# Engineering a Nanobody Against a Putative Bacterial Oxidoreductase

The target was a putative oxidoreductase from bacteria.

Target sequence: MTSEDKVAKAVELKKSGAYNCAQSVACAFCSETGVDHDTMAAMTSAYGLGMGTTYGTCGALIGAGAVVGLIERDRRGARMAIKEIMGKFEQRNGATICRVLKGIDTGKMLRACNDCVADAAEFTQQYLSRK

Starting nanobody, numbered sequentially along its chain: QVQLVESGGGLVQPGGSLRLSCAASRSLSDFLATGWYRQAPGKERESVASHTSSGFLNYADSVKGRFTISRDNAKNTVYLQMNSLKPEDTAVYYCTTLDRETYKLSWGQGTQVTVSS

All structures and binding effects described here were computed predictions rather than laboratory measurements.

## Candidate 1

According to the prediction, swapping Leu32 to His and Ser54 to His left binding about the same. In CDR1, His32 kept the contact with target His37 and added a backbone hydrogen bond to target Tyr19. In CDR2, His54 lay against target Asp38, as serine had. Binder Tyr103 also gained a hydrogen bond to target His37, but the extra bonds brought no net benefit, and the starting design remained the parent.

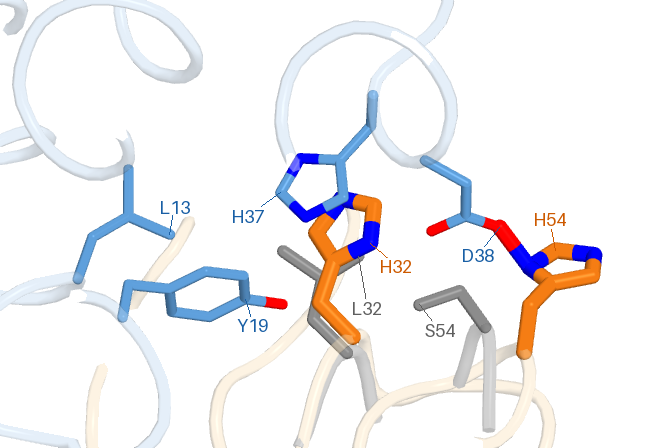
Leu32 to His and Ser54 to His, with old side chains gray, new ones orange, and target Leu13, Tyr19, His37 and Asp38 blue. Throughout, dashed lines are the polar contacts of just the one model drawn; the text follows the consensus of the predictions, so the two can differ.

## Candidate 2

The predicted outcome of Leu32 to Ile with Tyr103 to Phe was a loss of binding. Ile32 still touched target His37 and added packing and a backbone hydrogen bond with target Tyr19. In CDR3, Phe103 lacked the hydroxyl but retained the contacts with target Lys9 and Leu13. The contacts did not explain the loss.

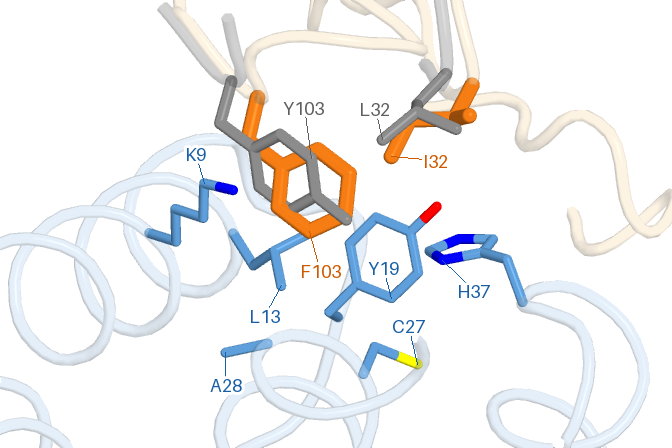
Tyr103 to Phe and Leu32 to Ile, with target Lys9, Leu13, Tyr19 and His37.

## Candidate 3

Engineered into the parent, Ala33 to Pro and Leu98 to Ile loosened predicted binding. Pro33 in CDR1 rested on target Ala18 and Tyr19, which alanine had only grazed. Ile98 in CDR3 kept target Glu12 and Leu13 and also reached Ser16. Proline and β-branched isoleucine both restrict the backbone, which may have cost more than the added packing returned.

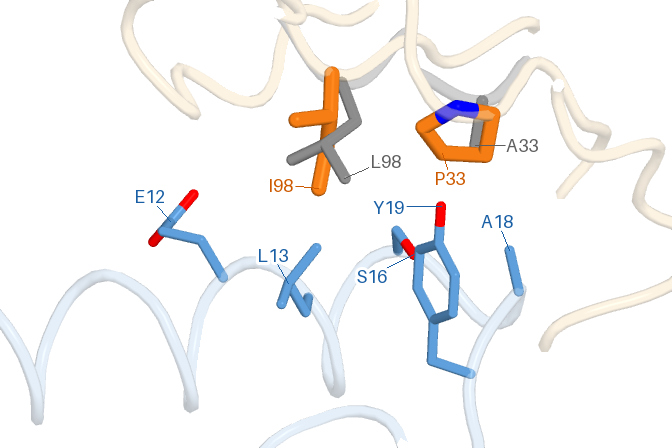
Leu98 to Ile and Ala33 to Pro, with target Glu12, Leu13, Ser16, Ala18 and Tyr19.

## Candidate 4

Given Ser54 to Asn and Tyr103 to Trp, the model expected diminished binding. Asn54 stayed against target Asp38, while the larger ring of Trp103 extended beyond target Lys9 and Leu13 to Cys27 and Ala28. Broader coverage did not help, for reasons the contacts left unclear.

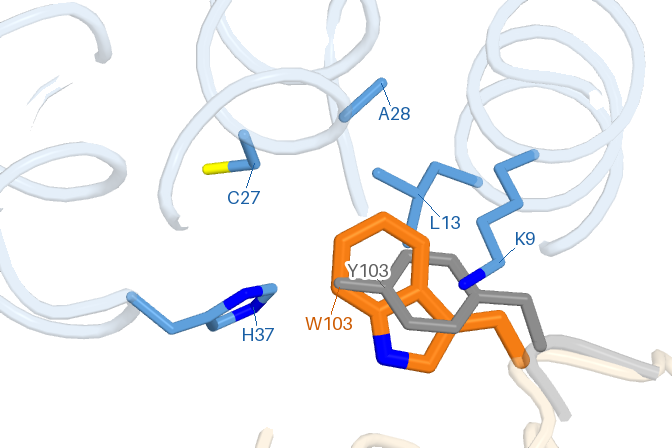
Tyr103 to Trp, with target Lys9, Leu13, Cys27, Ala28 and His37.

## Candidate 5

The variant combining Leu32 to Tyr and Thr52 to Met was predicted to bind better than the parent. Tyr32 remained on target His37, and Met52 in CDR2 touched target Ala18 as well as Tyr19. Binder Leu98 reached target Tyr19, and binder Tyr103 gained packing on target His37 and a hydrogen bond to the backbone of target Cys27. Binder Ser50 lost its bond to the backbone of target Gly17.

An aromatic ring may suit the histidine, and flexible methionine may fit the tyrosine more closely than threonine did, but neither swap was tested alone. Both were carried forward in the new parent.

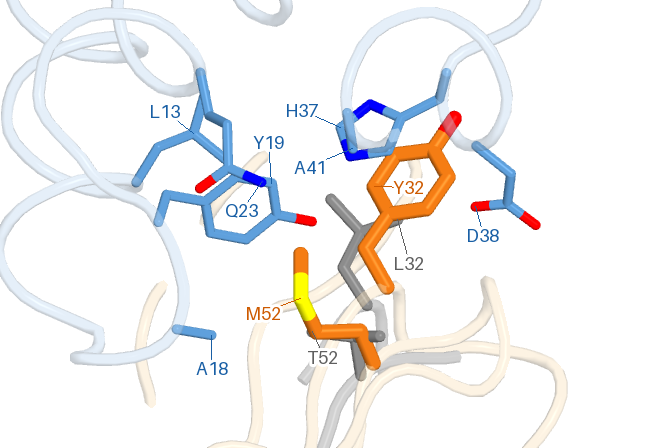
Thr52 to Met and Leu32 to Tyr, with target Ala18, Tyr19, His37 and nearby residues.

## Candidate 6

The computed outcome of Tyr32 to Val with Ser53 to Pro was weaker binding. Val32 kept target His37 and gained a backbone hydrogen bond to target Tyr19. In CDR2, however, proline could not replace the hydrogen bond from Ser53 to target Asp38. The contacts that binder Leu98 and Tyr103 had just gained also disappeared, and these losses plausibly outweighed gains elsewhere.

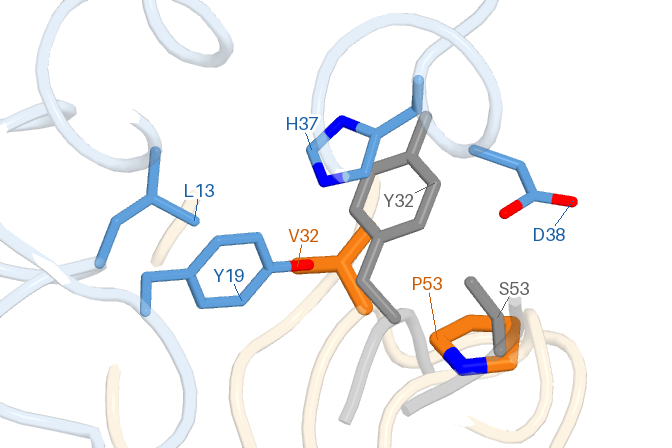
Tyr32 to Val and Ser53 to Pro, with target Tyr19, His37 and Asp38.

## Candidate 7

Introduced into the parent, Phe56 to Ser and Thr96 to Ile tightened modelled binding. Ser56 in CDR2 gave up the ring's packing on target Ala42 and Ser45. Ile96 in CDR3 met target Ser16, whereas threonine had made no lasting contact. Binder Leu98 exchanged target Tyr19 for Glu12 and Ser16, and binder Tyr103 let go of target Cys27 and His37.

Closer packing around target Ser16 may have outweighed these losses, although the credit could not be divided between the swaps. This candidate became the parent.

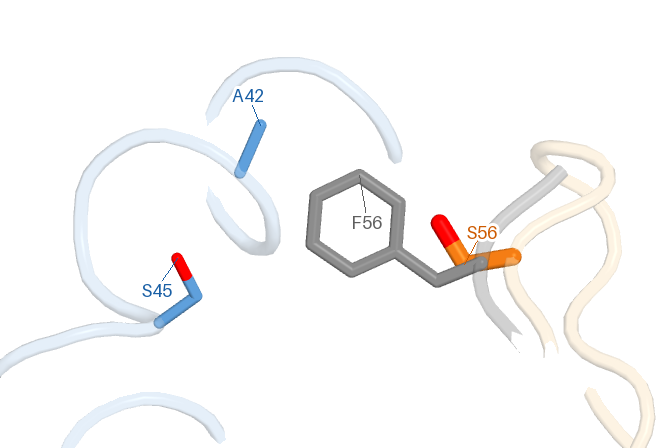
Phe56 to Ser, with target Ala42 and Ser45.

## Candidate 8

With Ser50 to Tyr and Ser54 to His, the model expected greatly diminished binding. The parent's serines had touched target Ala18 and Asp38, respectively, but the variant could not be placed reliably on the target. Because His54 had been tolerated in candidate 1, crowding by the tyrosine at CDR2 position 50 seemed the likelier cause.

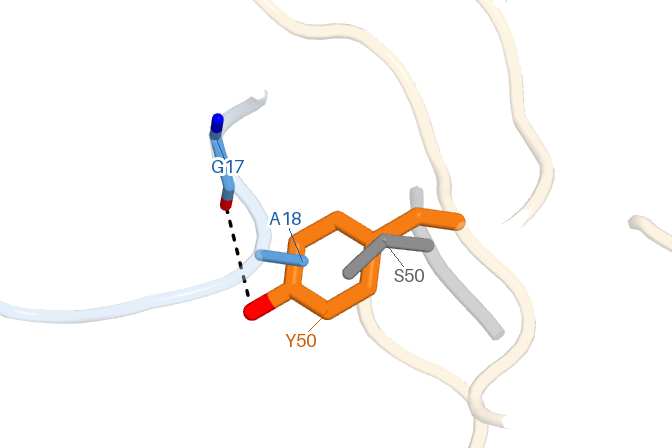
Ser50 to Tyr, with target Gly17 and Ala18.

## Candidate 9

According to the prediction, the variant with Ser50 to Pro and Leu105 to Thr bound far worse than the parent. No dependable binding arrangement emerged. In the parent, Leu105 in CDR3 lay along target Lys15 and Ser16, with its backbone hydrogen-bonded to target Glu12. Threonine offered less nonpolar surface there, and proline may have distorted the binder strand facing target Ala18.

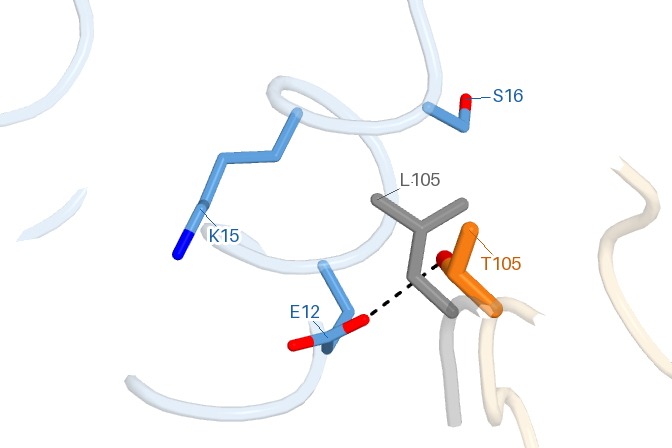
Leu105 to Thr, with target Glu12, Lys15 and Ser16.

## Candidate 10

The predicted result of Ser50 to Met with Leu105 to Ser was a large loss of binding. The complex was again too uncertain to interpret. Methionine may have been too long for the space beside target Ala18, and serine too small and polar to cover target Lys15 and Ser16. Since Leu105 changed only alongside Ser50, its own importance remained unresolved.

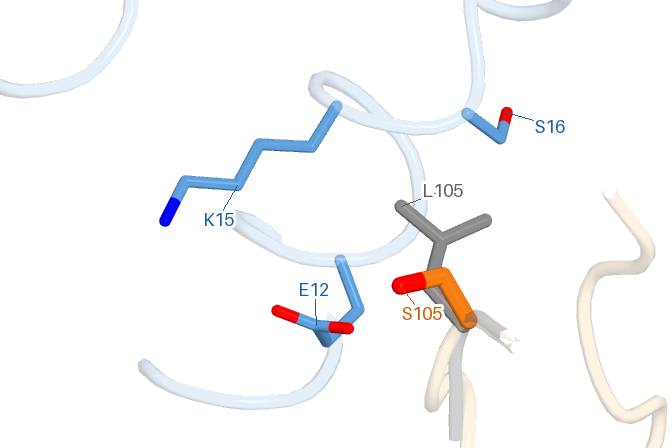
Leu105 to Ser, overlaid on the parent's pose, with target Glu12, Lys15 and Ser16.

## Candidate 11

Built into the parent, Ser53 to Ala and Ser54 to Lys sharply loosened predicted binding. Ala53 lost the hydrogen bond to target Asp38, and Lys54 touched that aspartate without forming a salt bridge. The binder's framework residue Tyr37 also lost its packing on target Ser16 and Gly17. A nearby positive charge apparently could not make up for a well-placed hydroxyl.

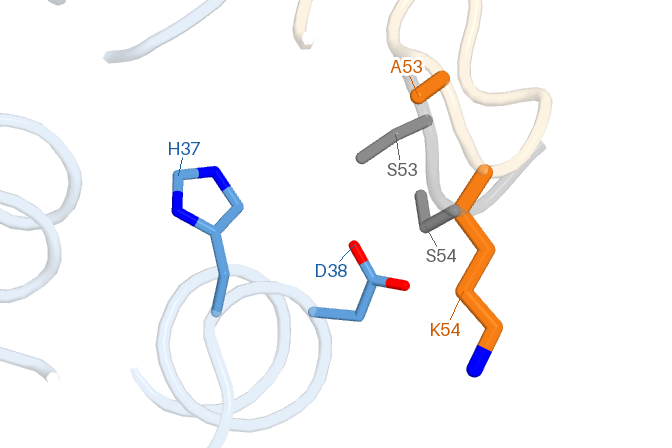
Ser54 to Lys and Ser53 to Ala, with target His37 and Asp38.

## Candidate 12

Given Tyr32 to Gln and Asn58 to Leu, the model expected much weaker binding. It found no trustworthy placement for the nanobody. The swaps removed both the ring resting on target His37 and the CDR2 amide that hydrogen-bonded to the backbone of target Ala18, a bond that leucine's side chain cannot make. Either loss could have been responsible.

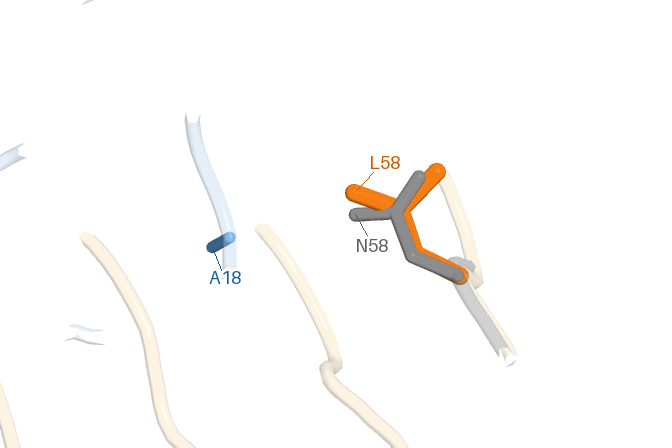
Asn58 to Leu, overlaid on the parent's pose, with target Ala18.

## Candidate 13

The variant carrying Ser53 to Val and Tyr103 to Gly was predicted to bind far worse than the parent. Its position on the target was uncertain, leaving only the old contacts as clues. Valine had no hydroxyl to offer target Asp38, and glycine had no side chain to cover target Lys9 and Leu13, so two separate patches were probably weakened at once.

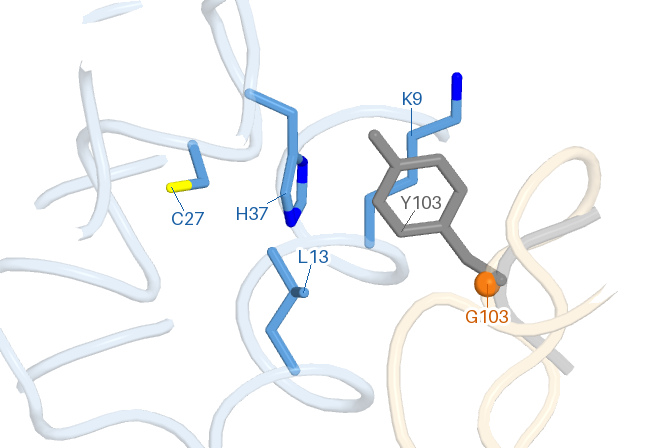
Tyr103 to Gly, overlaid on the parent's pose, with target Lys9, Leu13, Cys27 and His37.

## Candidate 14

The computed outcome of Ser53 to His with Asn58 to Phe was a steep loss of binding. His53 preserved the hydrogen bond to target Asp38, but Phe58 lost the bond to the backbone of target Ala18 and only brushed Gly17. Binder Tyr37 no longer packed against target Ser16 and Gly17. Together with candidate 12, this suggested that the exposed backbone of this target loop needed a polar partner.

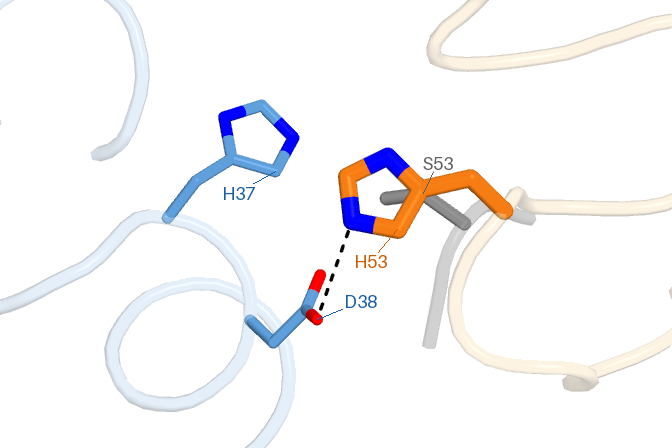
Ser53 to His, with target His37 and Asp38.

## Candidate 15

Engineered into the parent, Tyr32 to Asn and Ser54 to Tyr greatly loosened modelled binding. Asn32 stayed on target His37 and added a hydrogen bond to it. Tyr54 kept target Asp38, reached Ala41 and Ala42, and hydrogen-bonded to target Gln23. These richer contacts did not account for the decline, although binder Leu98 did slip away from target Ser16.

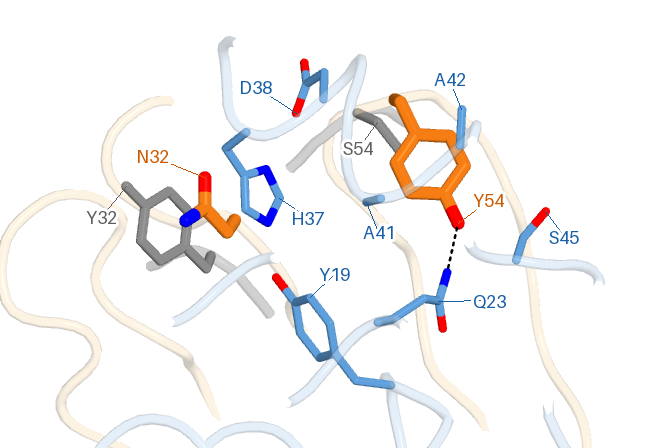
Ser54 to Tyr and Tyr32 to Asn, with target Gln23, His37, Asp38, Ala41 and Ala42.

## Candidate 16

For Tyr32 to Leu with Ser54 to Arg, the model expected diminished binding. Leu32 still touched target His37, and Arg54 added a salt bridge to target Asp38. However, binder Ser53 lost its hydrogen bond to the same aspartate, and binder Tyr37 lost its packing on target Ser16 and Gly17. The salt bridge may have come at the expense of existing interactions.

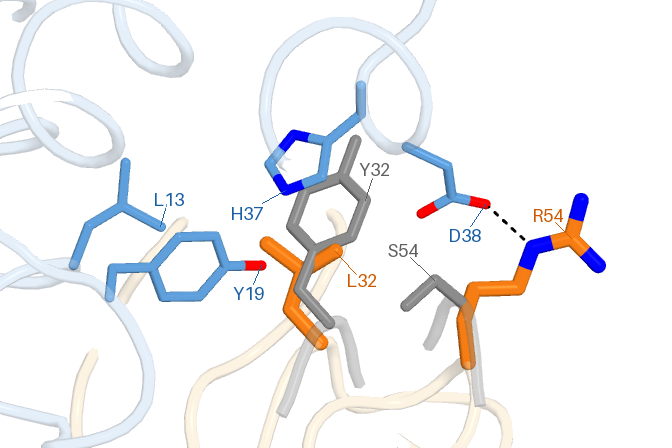
Tyr32 to Leu and Ser54 to Arg, with target Tyr19, His37 and Asp38.

## What the target wants from a binder

The best design was candidate 7, which carried Leu32 to Tyr, Thr52 to Met, Phe56 to Ser and Thr96 to Ile. It was predicted to bind far better than the starting nanobody, with moderate confidence in the modelled interface.

Final sequence: QVQLVESGGGLVQPGGSLRLSCAASRSLSDFYATGWYRQAPGKERESVASHMSSGSLNYADSVKGRFTISRDNAKNTVYLQMNSLKPEDTAVYYCITLDRETYKLSWGQGTQVTVSS

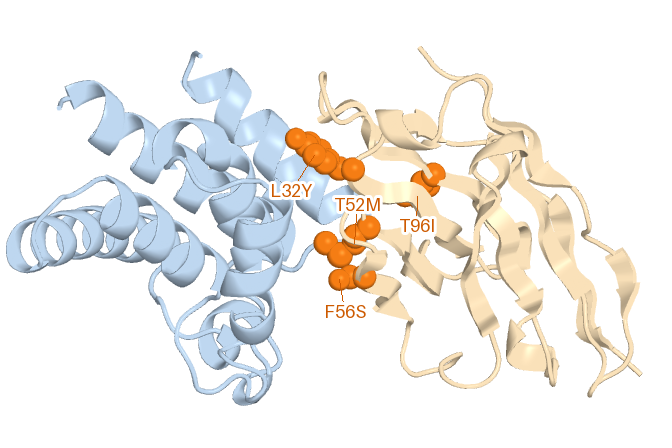
The final complex, with the target pale blue, the binder pale orange and the side chains that differ from the start as orange spheres.

The predictions favored nonpolar and aromatic CDR3 side chains along the target helix from Lys9 to Ser16, supplied by binder Ile96, Leu98, Tyr103 and Leu105. They also favored polar partners for the target's backbone, with binder Tyr37 bonding to target Lys15 and binder Asn58 to target Ala18. Beside target Ala18 and Tyr19, the preferred binder had a small Ser50 and a flexible Met52. It met target His37 with aromatic Tyr32, and target Asp38 with a hydrogen-bonding Ser53 and a compact Ser54. The ring at binder position 56 was dispensable, at least alongside Ile96.

The predictions disfavored binders with bulk or proline at position 50, hydrophobic residues at 58, or no hydrogen-bond donor at 53, and no variant replacing Tyr103 or Leu105 matched its parent. Because all swaps came in pairs, these preferences remained inferences. Across the candidates, an added contact or salt bridge was by itself a poor guide to better predicted binding.